The starting design was a 64-residue, four-helix minibinder that rested its first helix against strands and an adjoining loop of a micrococcal nuclease-like protein from the Microgenomates group. All structures and binding outcomes described here were computed, not measured.

Target sequence: MKAKVNMDGGLLKNKSNSLIKKILVGATLATTLGMGFWASKAFYTIKEVIDGDTFVTSENQYVRFDKVDAPEIDYCLGKQSKDELSKLILNKKVFIKVSYIEQNRNRLIGSVYTTNGDVEETMLKKGLATLRGGAKRDNLSNATNYAQNKNLGVYSNLCTQQENLQKPECNIKGNNRDGQRMYRFPGCKNYDSTLVQLYRGDQWFCTEAEAKKAGFTKGGDCK

Starting design: MNLEEALIFLAVVAYELDNEEIIKLLEETAKIYEGGPSKEESKELEEEIKKVLSQVPGYRKYFK

Predicted starting complex, target first:
Amino acid sequence: MKAKVNMDGGLLKNKSNSLIKKILVGATLATTLGMGFWASKAFYTIKEVIDGDTFVTSENQYVRFDKVDAPEIDYCLGKQSKDELSKLILNKKVFIKVSYIEQNRNRLIGSVYTTNGDVEETMLKKGLATLRGGAKRDNLSNATNYAQNKNLGVYSNLCTQQENLQKPECNIKGNNRDGQRMYRFPGCKNYDSTLVQLYRGDQWFCTEAEAKKAGFTKGGDCK
Amino acid sequence: MNLEEALIFLAVVAYELDNEEIIKLLEETAKIYEGGPSKEESKELEEEIKKVLSQVPGYRKYFK
């Protein structure tokens, strides 16, 4: 329930009692934050955004989002995802809650906060990123559900397609899941239940030969 | 600690705890911040945020 804010010059004095009634957070925070959670440096300035989930600090430290995946730059809404993240964080001071350092790339994996809140949540709510498996925070699940229910961003018919309405004769579905590429044609057991999610690198093909040339193999559910 | 940093850390607290009441506090405070408060209003806002943040053990180490 939102408290009303009086905007006439002495605002916070008139509202201080309402805000202070939420003081009970202190004891709860001690148990949930843990001692190692807040490592030595947590505020950064962002100098470059690479794509919708990868960016670089003014100290040349690469960072990737912990809980969301954005489309690759060349996939459906990849550039729009990058542009939105740039609006949210480029040249701004942010807090990065680091979960770990990715050993093979020497980059920080973390969640990002600005004066406007949780950046991962914002990207999810606009449908410009998707939730990685195992995310446990309710605000991220709620943002994802909102975007799905409203068919926003990657969930729109632009990026998530049951049928190839532009070229119906090219009706072979190519799916890309963690680098494993499989194709299905009408008659495969799972064809009708399969979506082409262009934001994940899925593709439509006109022939099996095209799919094979692109590195896709026939699904095991096909005759 | 300045007002920007205080507001950012309030966001961390609100969302890491997934606390609806603190998230709403953050939203109202962010609106005031975006409206370009005077120097006096900014100091008052910063002081109120600090009162909330003072309940977080160890928060001071991020602002020295």
């Amino acid at each position: 329930m939102k408290a009303k804010v009086n905007m006439d010059g002495g605002l916070l004095k008139n509202k201080s009692n309402s805000l202070i009634k939420k003081i009970l957070v202190g004891a709860t925070l001690a148990t949930t934050l843990g001692m190692g959670f807040w490592a030595s440096k947590a505020f950064y300035t962002i100098k470059e955004v690479i794509d919708g989930d990868t960016f670089v600090t003014s100290e040349n430290q690469y960072v990737r989002f912990d809980k969301v995946d954005a489309p690759e730059i060349d996939y459906c809404l990849g550039k729009q995802s990058k542009d939105e993240l740039s609006k949210l964080i480029l040249n701004k001071k942010v807090f990065i809650k680091v979960s770990y350092i990715e050993q093979n790339r020497n980059r920080l994996i973390g969640s990002v906060y600005t004066t406007n809140g949780d950046v991962e949540e914002t990207m999810l709510k606009k449908g410009l990123a998707t939730l990685r498996g195992g995310a446990k925070r309710d605000n991220l699940s709620n943002a994802t559900n909102y975007a799905q229910n409203k068919n926003l961003g990657v969930y729109s018919n632009l990026c998530t397609q049951q049928e190839n309405l532009q070229k119906p004769e090219c009706n072979i579905k190519g799916n890309n899941r963690d680098g494993q590429r499989m194709y299905r044609f009408p008659g495969c057991k799972n064809y009708d239940s399969t979506l082409v999610q262009l934001y994940r690198g899925d593709q439509w093909f006109c022939t099996e030969a095209e799919a094979k040339k692109a590195g896709f193999t026939k699904g095991g559910d096909c005759k | 600690m300045n007002l920007e940093e205080a507001l950012i850390f309030l966001a961390v607290v609100a969302y890491e705890l997934d606390n609806e009441e603190i998230i709403k506090l953050l939203e109202e405070t962010a609106k005031i911040y975006e409206g370009g408060p005077s120097k006096e209003e900014s100091k008052e806002l910063e002081e109120e945020i600090k009162k909330v943040l003072s309940q977080v053990p160890g928060y001071r180490k991020y602002f020295k």

Binder Ile8, Phe9 and Val12 covered an aromatic patch formed by target Trp38, Phe43, Phe95 and Tyr113. On either side, binder Glu5 and Glu16 made salt bridges to target Lys93 and Arg137, respectively. Each step edited the reference, meaning the best design up to that point, and was compared with it.

In step 1, I8L, E28Q, Y33R and L45V together appeared to strongly disfavor predicted binding. Binder Ile8 had nestled among target Phe43, Phe95, Tyr113 and Thr115, and binder Tyr33 also touched that threonine; the other two positions lacked steady contacts. The variant could not be placed reliably, so disrupted packing was only a possible cause. The edits were discarded.

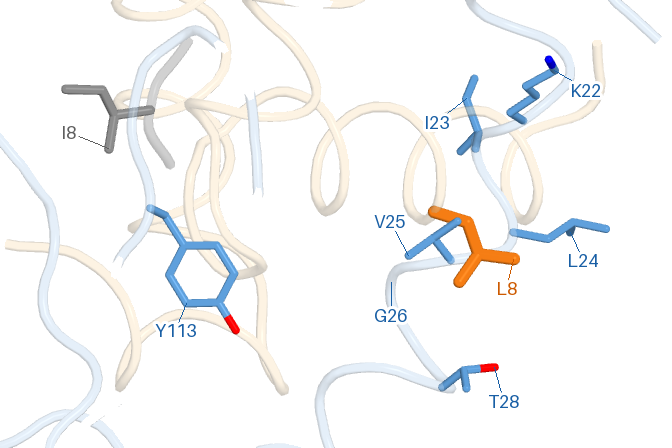
I8L overlaid on the earlier pose, with the old side chain gray, the new one orange and target residues, including Ile23, Leu24 and Tyr113, blue. These views use one predicted model apiece and draw its polar contacts as dashes; only those that persist from model to model count as bonds in the text.

With V12A and E48M in step 2, the complex was predicted to be far more stable, and this became the reference. Binder Ala12 kept target Phe95 and Tyr113 and added Trp38. On helix 3, binder Met48 extended from target Leu12 to Ser16 and Ile20. The pose shifted, bringing binder Ile22 and Gln55 onto target Ile23 and Leu24. Alanine may have let helix 1 settle closer, and methionine probably suited the hydrophobic target helix better than glutamate, but neither edit was tested alone.

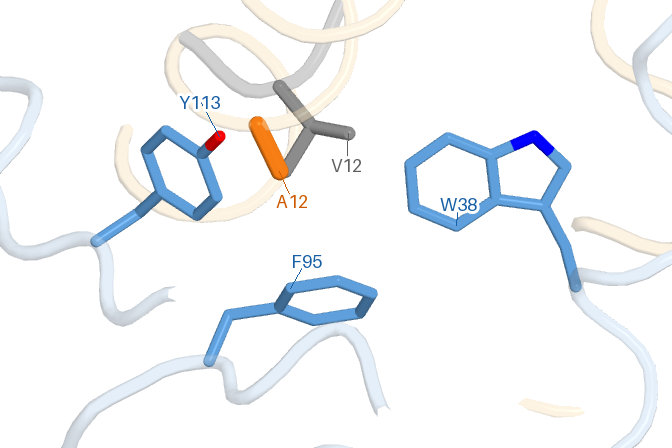
V12A with target Trp38, Phe95 and Tyr113.

For the E5F variant of step 3, the modelled interface bound far worse, and the edit was dropped. Phenylalanine still lay against target Phe43 and Lys93 but could not form the salt bridge to the lysine. The charge pair apparently mattered more than added hydrophobic surface.

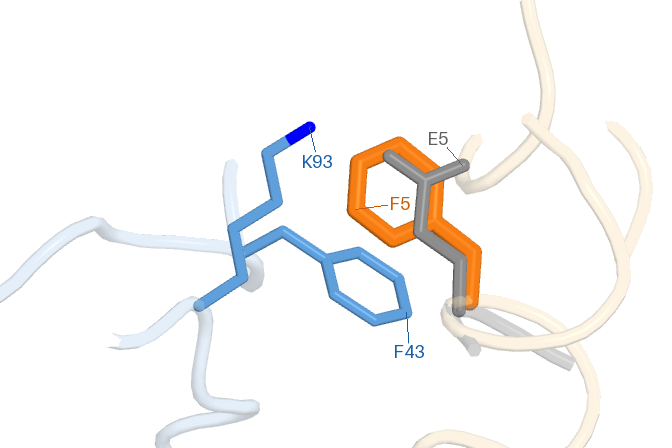
E5F with target Phe43 and Lys93.

The step 4 variant, E5W with I8S, was expected to bind far more weakly than the reference and was set aside. No dependable pose emerged. The edits removed both the acid paired with target Lys93 and the hydrophobic bulk against Phe43 and Phe95, and either loss could have been responsible.

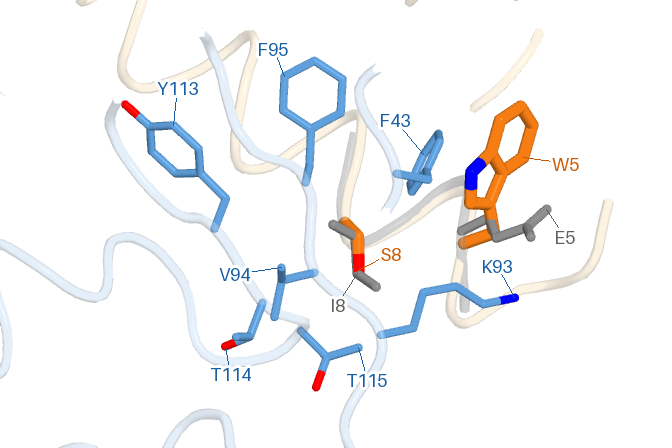
E5W and I8S overlaid on the earlier pose, near target Phe43, Lys93 and Phe95.

Taken together, N2Q, Y33A, K51F and K61V in step 5 sharply reduced predicted binding and were not kept. Binder Tyr33 had touched target Thr115, and binder Lys61 had hydrogen-bonded to the backbone of target Ala39, whereas binder Asn2 and Lys51 only grazed the target. Shortening the first two side chains may have cost those interactions, but the new pose was too uncertain to tell.

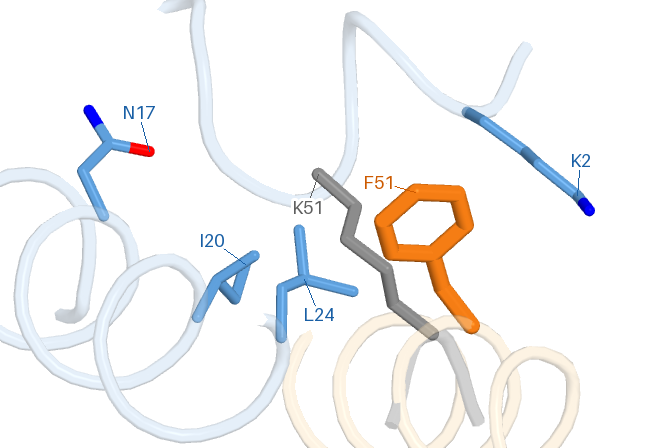
K51F with target Lys2, Asn17, Ile20 and Leu24.

Once the binder acquired K24F and V52D in step 6, the computed complex was much less stable, and the reference stood. Binder Lys24 had merely brushed target Leu19, while binder Val52 sat against target Ile20 and Ile23. Burying a carboxylate there would probably be costly, although the paired edits and an unresolved pose left the cause open.

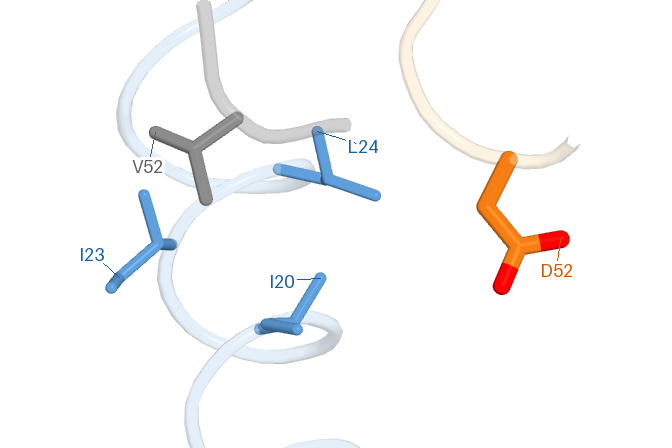
V52D overlaid on the earlier pose, beside target Ile20, Ile23 and Leu24.

In step 7, the interface carrying F9V and A12M was predicted to bind worse, and neither edit was retained. Both positions kept target Phe95 but lost Trp38, with binder Val9 meeting target Phe43 instead and binder Met12 reaching target Met35. Moving bulk along the helix seemed to fit the aromatic patch less well.

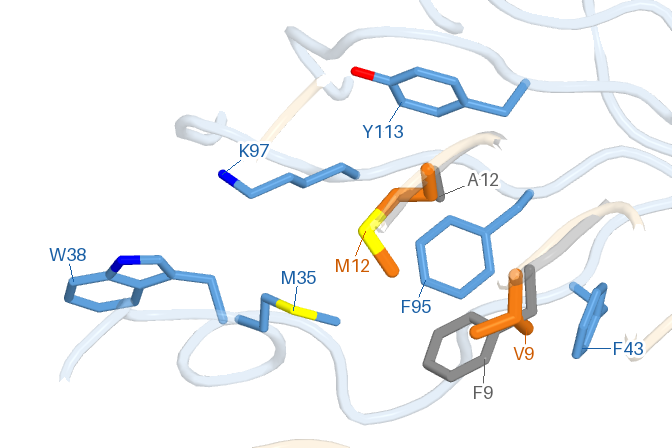
F9V and A12M with target Met35, Trp38, Phe43, Phe95 and Tyr113.

The A11Y variant of step 8 was expected to bind much more weakly and was rejected. Binder Ala11 had fitted against target Tyr113 and Gly117; tyrosine met Thr115 and Gly117 instead. The pose moved, and contacts with target Lys22, Ile23 and Leu24 disappeared, suggesting that the site had little room for a large ring.

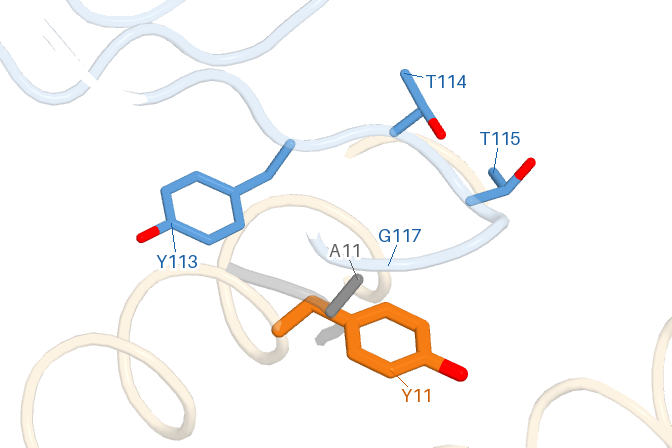
A11Y with target Tyr113, Thr114, Thr115 and Gly117.

As a pair, F9E and G36N in step 9 appeared highly unfavorable to modelled binding and were discarded. Binder Phe9 had lain against target Trp38 and Phe95, while binder Gly36, in a loop, had no lasting contact. Without a trustworthy pose, a charge on the aromatic patch and the loss of a flexible glycine were both plausible causes.

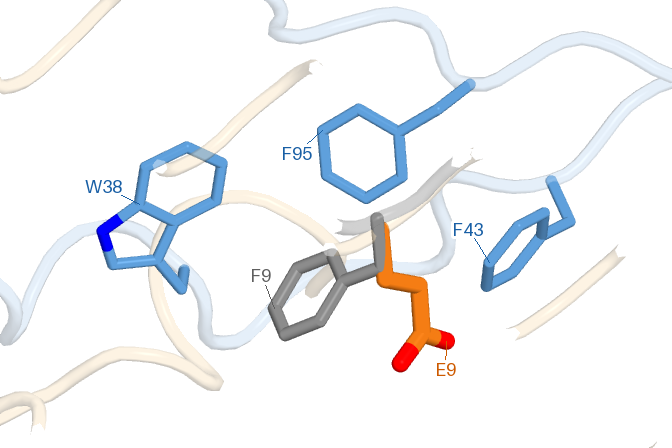
F9E overlaid on the earlier pose, near target Trp38, Phe43 and Phe95.

With L53I in step 10, the complex was predicted to be more stable, and the variant became the reference. Neither side chain touched the target consistently, although binder Tyr62 gained a contact with target Ser40. The contacts did not readily explain the improvement.

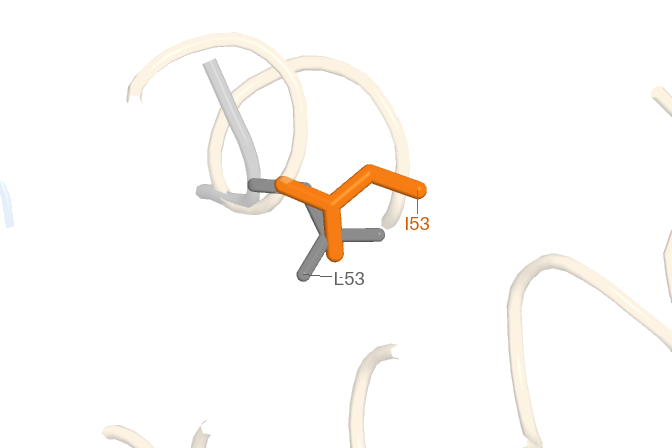
L53I, with no target residue near enough to be drawn.

For the step 11 combination of E16Y, L26H, A30K and Y62V, the computed interface bound better, and all four edits were carried forward. Binder His26 and Lys30, at positions with little previous contact, hydrogen-bonded to the target's Thr115 backbone and Asn116, respectively. Binder Tyr16 kept target Lys97 but gave up the hydrogen bond to Tyr113 and the salt bridge to Arg137. Binder Val62 retained only target Phe95 from the tyrosine's broad footprint. The pose shifted, placing binder Phe9 and Lys50 on target Met35. The new loop bonds and packing may have outweighed the losses, but no single edit could be credited.

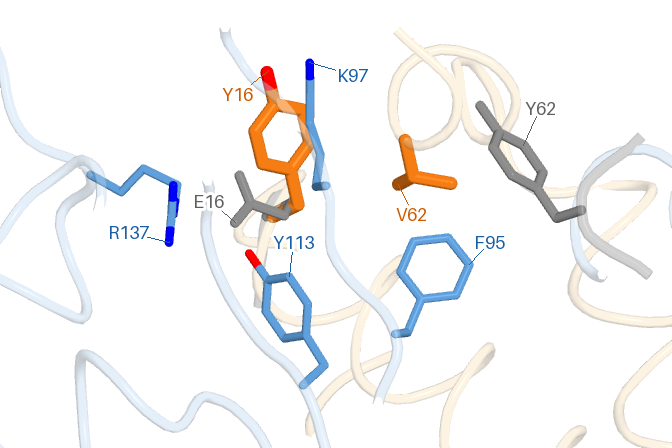
E16Y and Y62V, with the old binder overlaid on the new pose, near target Phe95, Lys97, Tyr113 and Arg137.

The step 12 variant, F9V with I53M, was expected to bind far more weakly, leaving the reference unchanged. Binder Phe9 and Ile53 had both rested on target Met35. In an altered pose, binder Val9 moved to target Trp38 and Phe43, binder Met53 found no steady partner, and the hydrogen bond to target Asn116 vanished. Loss of the packing around target Met35 was a likely contributor.

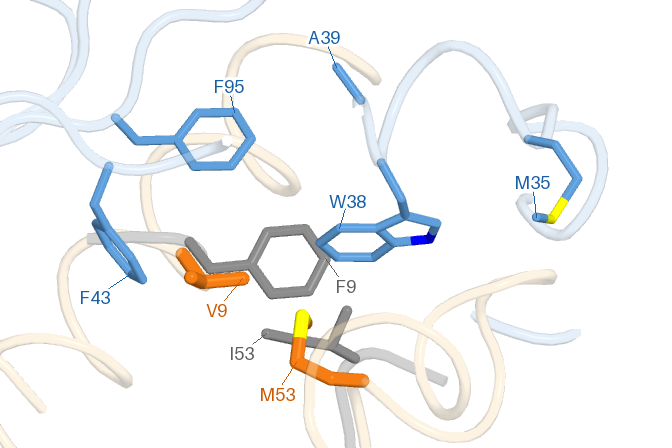
F9V and I53M with target Met35, Trp38, Ala39, Phe43 and Phe95.

In step 13, E41K and V62F jointly appeared to disfavor predicted binding and were dropped. Binder position 41 had no steady contact before or after. Binder Phe62 touched target Phe95 and Lys97, but the backbone hydrogen bond between binder Lys64 and target Lys97 was lost, perhaps because the ring displaced the binder's tail.

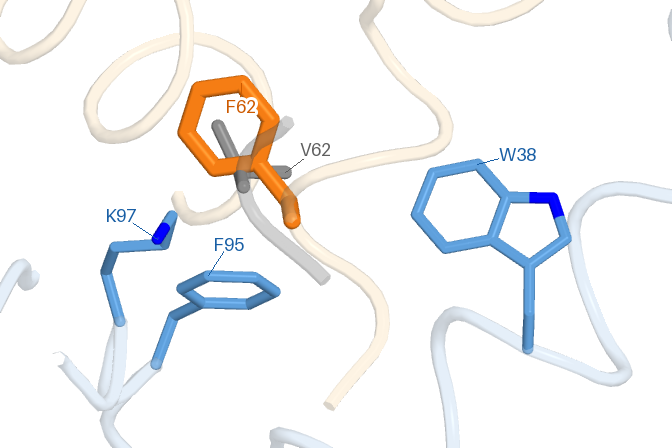
V62F with target Trp38, Phe95 and Lys97.

Given E28D, I53Q, Q55R and Y59I in step 14, the modelled complex was far less stable, and the set was rejected. Binder Asp28 gained a salt bridge to target Lys22 as the pose changed. However, binder positions 53 and 59 let go of target Met35, and position 55 left target Ile23 and Ala27. The new charge pair seemingly could not compensate for the lost packing.

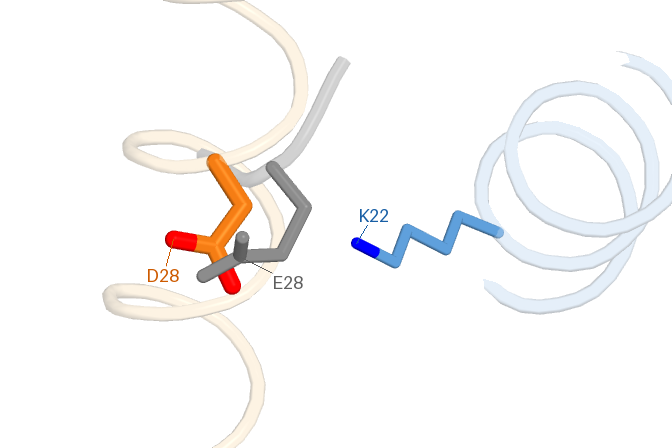
E28D, with the old binder overlaid on the new pose, beside target Lys22.

For E5D in step 15, predicted binding was about the same, and the reference kept its glutamate. Aspartate preserved the packing against target Phe43 and Lys93 as well as the salt bridge, suggesting that charge mattered more here than side-chain length.

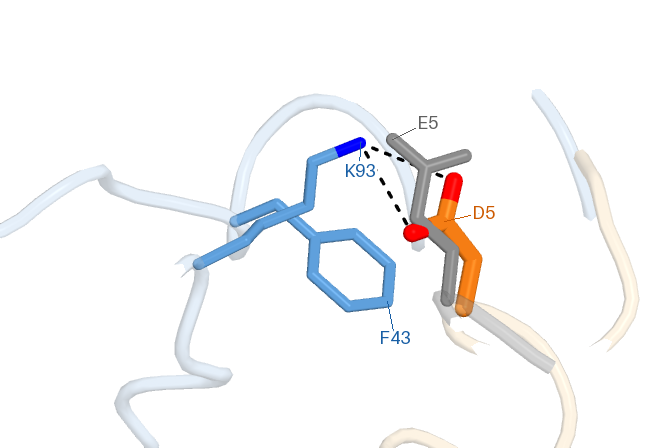
E5D with target Phe43 and Lys93.

The step 16 variant, E28L with I53L, was expected to bind much more weakly and was not adopted. Binder Glu28 had lacked a steady contact, whereas binder Ile53 had touched target Met35. Reversing the earlier gain at position 53 may have contributed, but no reliable pose was obtained, and an effect of E28L could not be excluded.

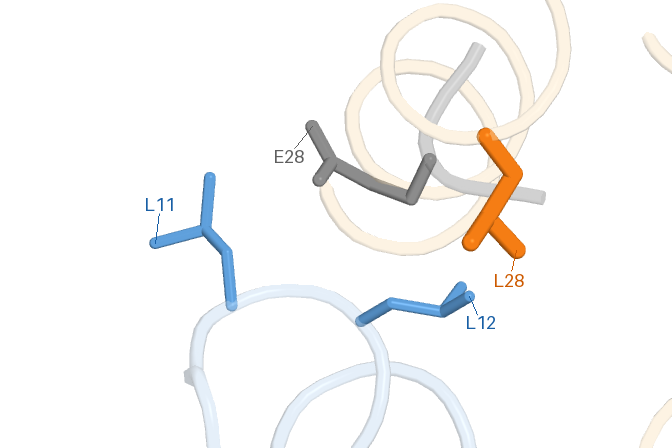
E28L overlaid on the earlier pose, near target Leu11 and Leu12.

The best design was therefore that of step 11, carrying V12A, E16Y, L26H, A30K, E48M, L53I and Y62V. Its interface was modelled with confidence, and it was predicted to bind far better than the starting design.

Final design: MNLEEALIFLAAVAYYLDNEEIIKLHEETKKIYEGGPSKEESKELEEMIKKVISQVPGYRKVFK

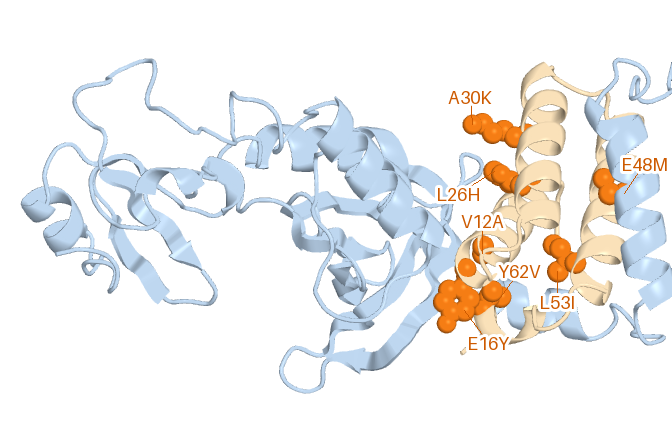
The final complex, with the target pale blue, the binder pale orange and side chains that differ from the start as orange spheres.

Overall, the predictions favored a first helix fitted closely to the target's aromatic patch. This meant an acid at binder position 5 for target Lys93, substantial hydrophobic side chains at 8 and 9 around target Phe95, and small ones at 11 and 12 near target Gly117 and Tyr113. Elsewhere, they favored hydrogen-bonding side chains at binder positions 26 and 30 for target Thr115 and Asn116, hydrophobic ones at 48 and 52 for target Ile20 and Ile23, and binder Ile53 and Tyr59 against target Met35. Only positions 5, 11 and 53 were tested singly, so the other preferences were inferred from grouped edits. The predictions argued against removing the acid at 5, adding bulk at 11 or 12, placing acids at 9 or 52, and giving up the packing around target Met35.